A tryptophan near the start of a helix is the landmark of this binding site, with a proline and an isoleucine just ahead of it in the chain. It belongs to our target, a nucleotidyltransferase domain-containing protein from Synechococcales, and the binder facing it is a nanobody. Every structure and every change in binding described here comes from computer prediction, with nothing measured at the bench.

The target sequence: MLRWPSFDQVIDQATRWATTQQQQNPDLLAVGVFGSYGRGDAGVGSDLDLVLILESCALPIWERLRRWDTGALPLACDLLVYSREEWQTLPSWNPRLAEVLGRDARWLAGHPPHPSSSPAILRR

The starting nanobody: QVQLVESGGGLVQPGGSLRLSCAASGFSLESPEVFGIGWFRQAPGQGLEAVAAIIGPGGSTYYADSVKGRFTISRDNSKNTLYLQMNSLRAEDTAVYYCAAARLDPERPYKYIIYWGQGTLVTVSS

Here is the predicted structure of the unmutated complex.
């Protein structure tokens, strides 16, 4: 097909992918779409921006990105992969990204954990 | 403009120690855009292996099973420098060691770019 997939086709395929990943990975708490597909203003040439939240993850970012096979998705995909703790403290260490995700994210599978107010991460 | 420069490699006998340094310039290791910094190695004829990393704002550490208990990663933010202390060195630790940083792309803030140093050779031999 030489045509760009519709917004609804992309969201449907991403949701199916997210559901499959959650079934195969019990520690996967949530999958969201953000960026232009999260805002609803995606056009031809738009990438698919996904955020994945895991219960825990001790891997460096380059290993996290290699874990997830996005080949079944209809578009080139950019991934953010965070643990529960990193997600819950995101406003403290990257407030700009937290604002973007809070504004734009649409949750395809699962629900993100609520932000943590725990000082234990910040005691360092 | 972004640069990572390794130093501290050399020839050492089995059981010896070395400390590798990685000086960063063009960005701060403390920057919130930096999500991971660490060390990789490549032995002759082998693929690239992640050795140790400092991950996220919490500063949790990752070590490959092959180096746990022998290697320690650390950083000195005032010097913008990452370190790898390597103790109880073995012949199989012989490799070129690379420093790497994962930083959010300033032009695409949802995408990580990995910056690499040029490498420093560590040879463990009698």
């Amino acid at each position: 097909m030489l045509r760009w997939p519709s917004f609804d086709q992309v969201i449907d395929q991403a949701t199916r992918w997210a559901t499959t990943q959650q079934q195969q990975n019990p520690d996967l708490l949530a999958v969201g779409v953000f960026g232009s597909y999260g805002r609803g203003d995606a056009g031809v040439g738009s990438d698919l921006d996904l955020v994945l939240i895991l219960e825990s993850c001790a891997l460096p970012i380059w290993e996290r990105l290699r874990r997830w096979d996005t080949g079944a998705l209809p578009l080139a995909c950019d991934l953010l992969v965070y643990s529960r703790e990193e997600w819950q403290t995101l406003p403290s260490w990257n407030p700009r990204l937290a604002e973007v995700l809070g504004r734009d994210a649409r949750w395809l599978a699962g629900h993100p954990p609520h932000p943590s107010s725990s000082p234990a991460i910040l005691r360092r | 403009q972004v640069q990572l420069v390794e130093s501290g490699g050399g020839l050492v006998q089995p059981g010896g120690s070395l400390r590798l340094s990685c000086a960063a310039s063009g960005f701060s290791l403390e920057s919130p855009e930096v999500f991971g910094i660490g060390w990789f190695r490549q032995a002759p004829g082998q693929g690239l292996e992640a050795v140790a990393a400092i991950i996220g704002p919490g500063g949790s550490t990752y070590y490959a099973d092959s180096v746990k208990g022998r290697f320690t990663i650390s950083r000195d933010n005032s010097k913008n420098t990452l370190y790898l202390q390597m103790n109880s060195l073995r012949a199989e630790d012989t490799a070129v060691y690379y420093c790497a940083a994962a930083r959010l792309d300033p032009e695409r803030p949802y995408k990580y770019i990995i910056y690499w140093g040029q490498g420093t050779l560590v040879t463990v031999s009698s």

Residues are numbered straight along each chain, not by an antibody scheme, and the landmark is the target's Trp62. The nanobody meets the site with all three of its binding loops, CDR1, CDR2 and CDR3, plus part of its framework. Each step makes one edit to the best design so far and is judged against that design.

The first step is F35K, in CDR1. The binder's Phe35 nestles among the target's Ile61, Arg64, Tyr82, Glu86 and Trp93. The edit is expected to reduce affinity, and it is dropped. With lysine there, the nanobody can no longer be placed on the target with confidence. Glu86 might seem a good partner for a positive charge, but Arg64 is also close, and the greasy and aromatic neighbors probably prefer a flat ring.

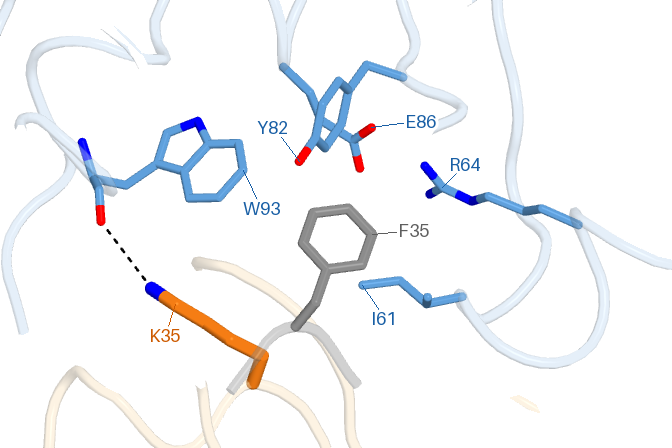
The F35K edit, with the old side chain in gray, the new one in orange, and the target's Ile61, Arg64, Tyr82, Glu86 and Trp93 in blue. The close-ups each come from a single predicted structure, whose polar contacts are dashed; the description keeps to bonds found in a majority of the models.

Next comes Y110I, in CDR3, where the binder's tyrosine lies against the target's Phe34, Leu97 and Val100. Reduced affinity is the expected result, so Tyr110 stays. No dependable binding arrangement emerges for the variant. Isoleucine is hydrophobic enough for this patch, but it is short and branched, and likely cannot cover what the ring does.

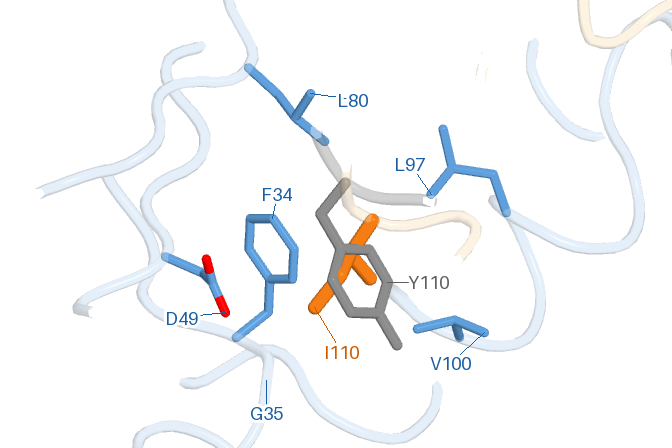
Y110I beside target residues including Phe34, Leu80, Leu97 and Val100.

A102D puts an acid in place of a CDR3 alanine that touches the target's Ile61 and Trp62. Affinity is expected to stay about the same, and the alanine is retained. Asp102 rests against those same residues and picks up no hydrogen bond. The position seems able to house a negative charge, though this one brings no evident benefit.

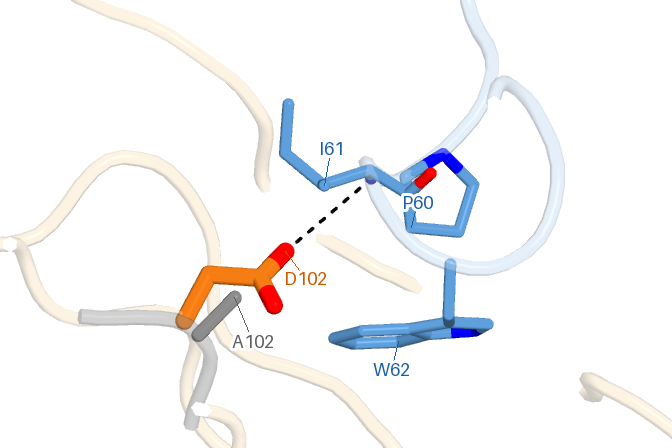
A102D next to the target's Pro60, Ile61 and Trp62.

In CDR2, P57L replaces a proline that leans on the target's Trp93. This step is expected to reduce affinity and is not kept. The modelled complex is too uncertain to show what the leucine touches. Proline rings often stack well on tryptophan and also stiffen a loop, so the edit may give up both advantages.

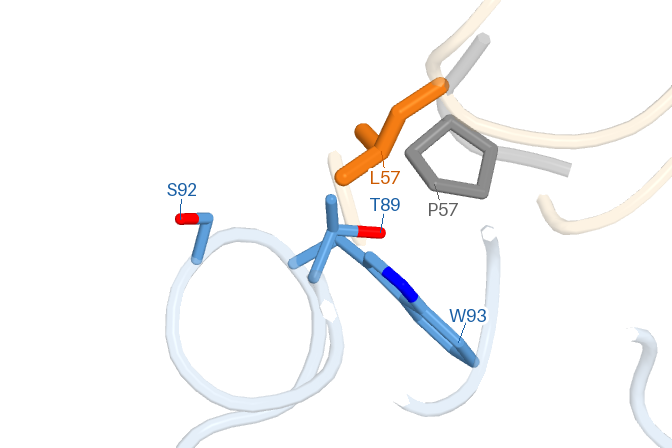
P57L with the target's Thr89, Ser92 and Trp93.

A53F edits the same loop, at an alanine that sits against the target's Pro60. The swap is expected to reduce affinity, leaving the starting design in place. No convincing fit is found for the variant. An aromatic ring can be a good partner for proline, but the interface as it stands may not easily make room for one.

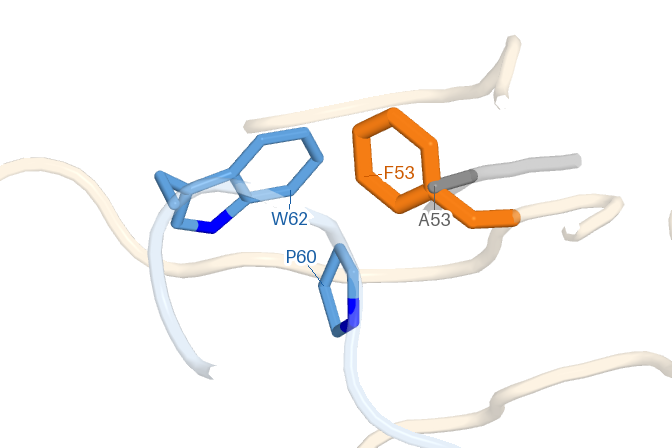
A53F near the target's Pro60 and Trp62.

G38Y adds a side chain to a CDR1 glycine that only grazes the target's Trp62. The prediction is for reduced affinity, and the glycine remains. How this variant would sit on the target is unclear. A tyrosine could crowd Trp62 or the nanobody's own neighboring residues, since a glycine's contribution is sometimes the space it leaves.

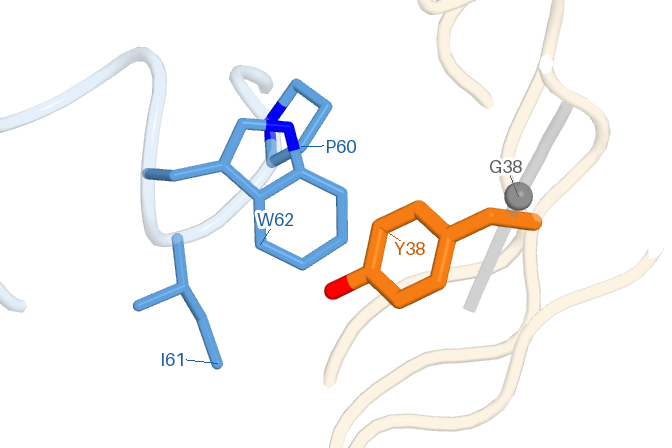
G38Y alongside the target's Pro60, Ile61 and Trp62.

Back in CDR3, L104D changes a leucine that makes glancing contact with the target's Leu80, Asn94 and Leu97. Aspartate is expected to reduce affinity, so the edit is set aside. Its contacts cannot be read reliably. Burying a charge near leucines means stripping away its water with little in return, a plausible cost even where the original contact is light.

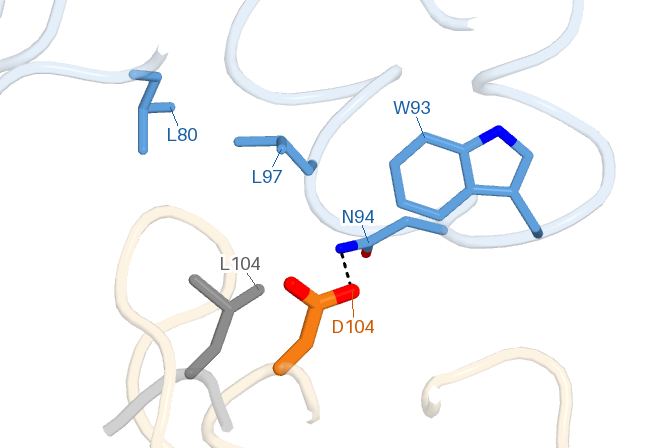
L104D among the target's Leu80, Trp93, Asn94 and Leu97.

A53M returns to the binder alanine that rests on the target's Pro60. This edit is also expected to reduce affinity, and Ala53 stays. Again the predicted placement is unreliable. Methionine is more flexible than phenylalanine, yet that apparently does not make the extra bulk acceptable in this version of the nanobody.

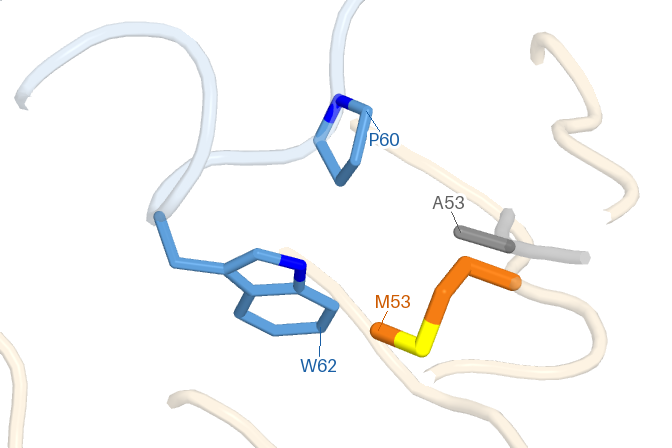
A53M near the target's Pro60 and Trp62.

A102E revisits the CDR3 alanine lying against the target's Ile61 and Trp62. Glutamate is expected to enhance affinity, and this variant becomes the best design so far. Glu102 touches the target's Pro60, Ile61 and Trp62, and forms hydrogen bonds to the backbone of the latter two.

Those residues begin a helix, where backbone NH groups lack their usual partners and a negative charge is often welcome. Glutamate probably caps that helix end. Aspartate carries the same charge on a side chain one carbon shorter, which may be why it makes no such bonds.

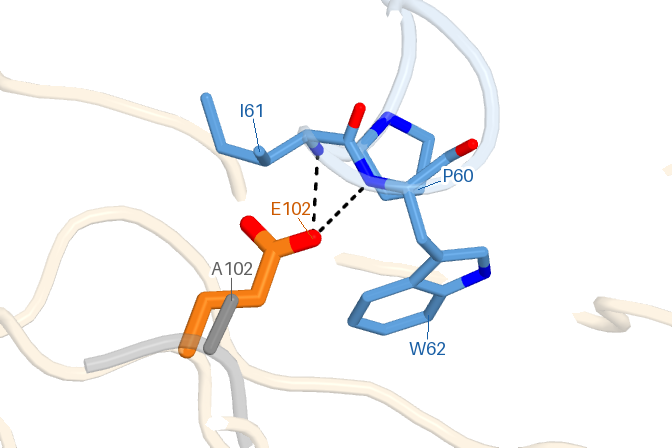
A102E next to the target's Pro60, Ile61 and Trp62.

E102M then exchanges that glutamate, with its backbone bonds and its contacts from the target's Pro60 to Trp62, for an uncharged side chain of similar length. Affinity is expected to be sharply reduced, so Glu102 is carried forward. The methionine variant yields no trustworthy complex. Length alone is apparently not enough: the position seems to reward reach combined with a tip that accepts hydrogen bonds well.

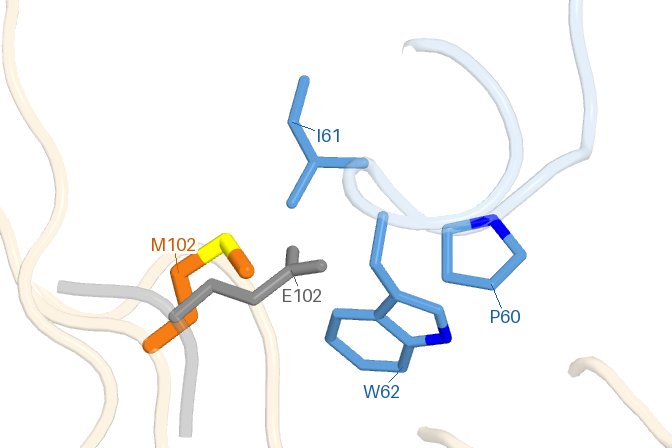
E102M with the target's Pro60, Ile61 and Trp62.

I114W alters the far end of CDR3, where the binder's isoleucine presses on the target's Trp62. The edit is expected to reduce affinity and is discarded. With the placement in doubt, there is no evidence that the two tryptophans stack. The larger ring may simply be too much for the space beside Trp62.

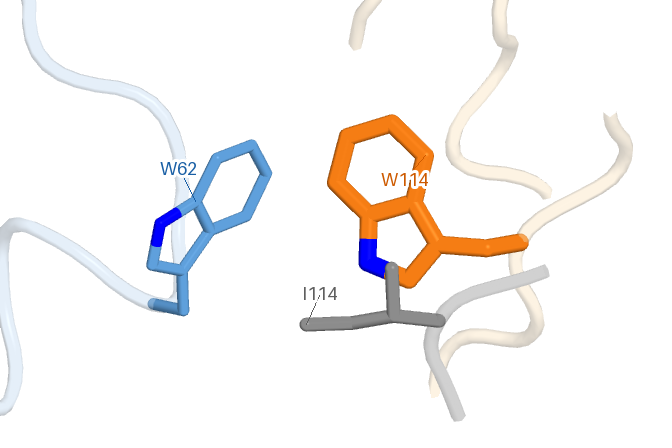
I114W beside the target's Trp62.

L104I swaps a CDR3 leucine for its isomer. In the best design so far, that leucine merely brushes the target's Asn94. This step is expected to enhance affinity greatly, and Ile104 joins Glu102 in the design. The isoleucine settles against the target's Trp93 and Asn94, and contacts appear elsewhere too. The binder's Pro106 makes a backbone hydrogen bond to the target's Arg96, while its Pro109 and Pro57 meet the target's Leu97 and Glu86, respectively.

Isoleucine branches closer to the backbone than leucine does, which limits the shapes a loop can take. It likely seats CDR3 better while keeping the nonpolar character that aspartate lacks.

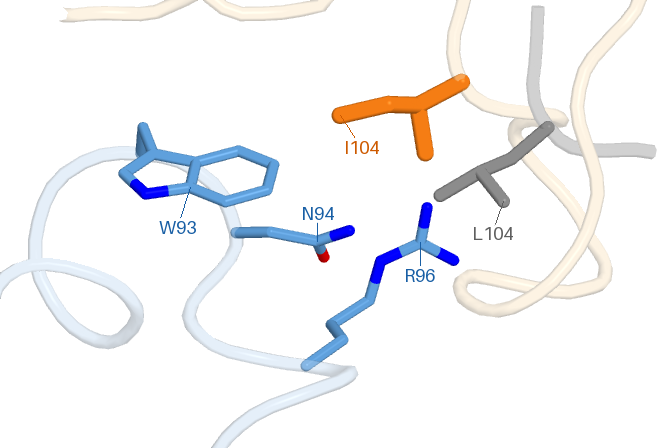
L104I with the target's Trp93, Asn94 and Arg96.

G56N changes a CDR2 glycine that has no consistent contact with the target. Enhanced affinity is expected, and the edit is adopted. Asn56 has no lasting contact either, but its neighbors rearrange. The binder's Ala53 regains a contact with the target's Pro60 that had lapsed, its Ile55 moves from the target's Leu59 and Pro60 to Ala58, and its Pro57 leaves the target's Glu86. Replacing a flexible glycine may reshape the loop, though these contacts do not clearly explain the gain.

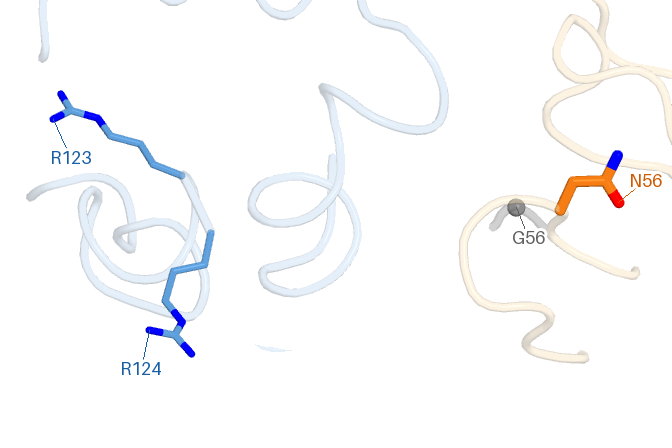
G56N, drawn with the target's Arg123 and Arg124.

A53Y places a tyrosine at the CDR2 alanine that once more touches the target's Pro60. Expected affinity is essentially unchanged, so the design keeps Ala53. Tyr53 also lies against Pro60. The binder's Glu102 and Trp116 gain packing with the target's Trp62, while its Phe35 and Tyr110 lose touch with the target's Tyr82 and Phe34, respectively, and these shifts may cancel out.

A large residue is therefore not ruled out here. Both the side chain and the surrounding design differ from the phenylalanine and methionine steps, so either could account for the tolerance.

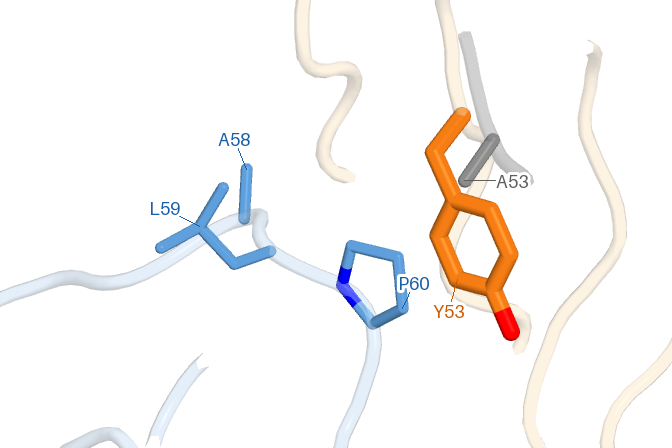
A53Y along the target's Ala58, Leu59 and Pro60.

Y62L concerns the binder's Tyr62, a CDR2 residue that stretches across the target's Ala58, Leu59 and Pro60. Leucine is expected to reduce affinity substantially, and the tyrosine stays. Leu62 still reaches the same target residues, but the binder's Phe40 and Ala53 come away from Pro60, and its Ile55 from Ala58. The broad ring probably supports the packing around it in a way that leucine cannot, even with the same partners.

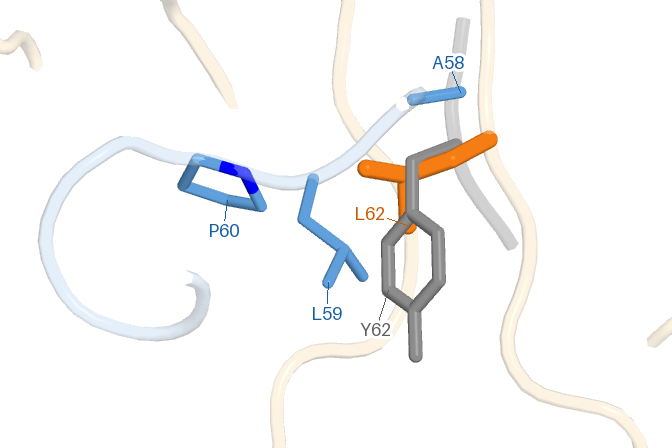
Y62L against the target's Ala58, Leu59 and Pro60.

P109Q edits a CDR3 proline that rests on the target's Arg96 and Leu97 and makes a backbone hydrogen bond to its Asn94. A large reduction in affinity is expected, so Pro109 is retained. Gln109 only skims different target residues, Phe34 and Gly35. The binder's Pro106 loses its bond to the target's Arg96, and its Ile104 and Ile55 part from the target's Asn94 and Ala58. New packing of the binder's Lys111 and Tyr112 on the target's Asp78 and Leu80 evidently does not compensate. Proline's rigidity likely holds this stretch of loop in a shape that fits.

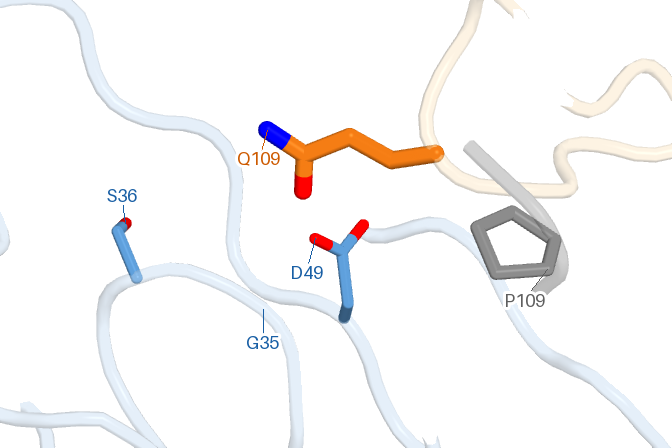
P109Q, with the old binder laid onto the new pose and the target's Gly35, Ser36 and Asp49 shown.

The best design overall carries A102E, L104I and G56N, which together are expected to enhance affinity greatly over the starting nanobody.

Its sequence: QVQLVESGGGLVQPGGSLRLSCAASGFSLESPEVFGIGWFRQAPGQGLEAVAAIINPGGSTYYADSVKGRFTISRDNSKNTLYLQMNSLRAEDTAVYYCAAERIDPERPYKYIIYWGQGTLVTVSS

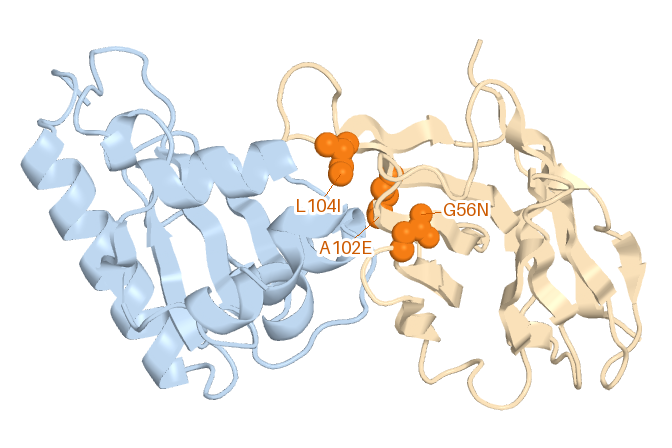
The whole final complex, with the target in pale blue, the binder in pale orange and the side chains changed by G56N, A102E and L104I as orange spheres.

What the predictions favor for this target is a largely hydrophobic, aromatic surface with a few well-placed polar groups. At the helix bearing the target's Trp62, they favor glutamate at binder position 102, long enough to bond to the backbone, while the binder's Phe40 and Ile114 lie against the tryptophan. They prefer aromatic rings to the alternatives tried at binder positions 35, 62 and 110. In the final model, the binder's Tyr112 also hydrogen bonds to the target's Tyr82 and its Lys111 forms a salt bridge with the target's Asp78, though no edit tests either.

Loop shape appears to matter as well. The predictions favor isoleucine at binder position 104, facing the target's Trp93 and Asn94, along with prolines at binder positions 57 and 109 and asparagine over glycine at 56. On the binder, they argue against lysine at 35, aspartate at 104, methionine at 102 and bulky rings at 38 or 114, and they find no advantage in the larger side chains tried at 53, where alanine is enough.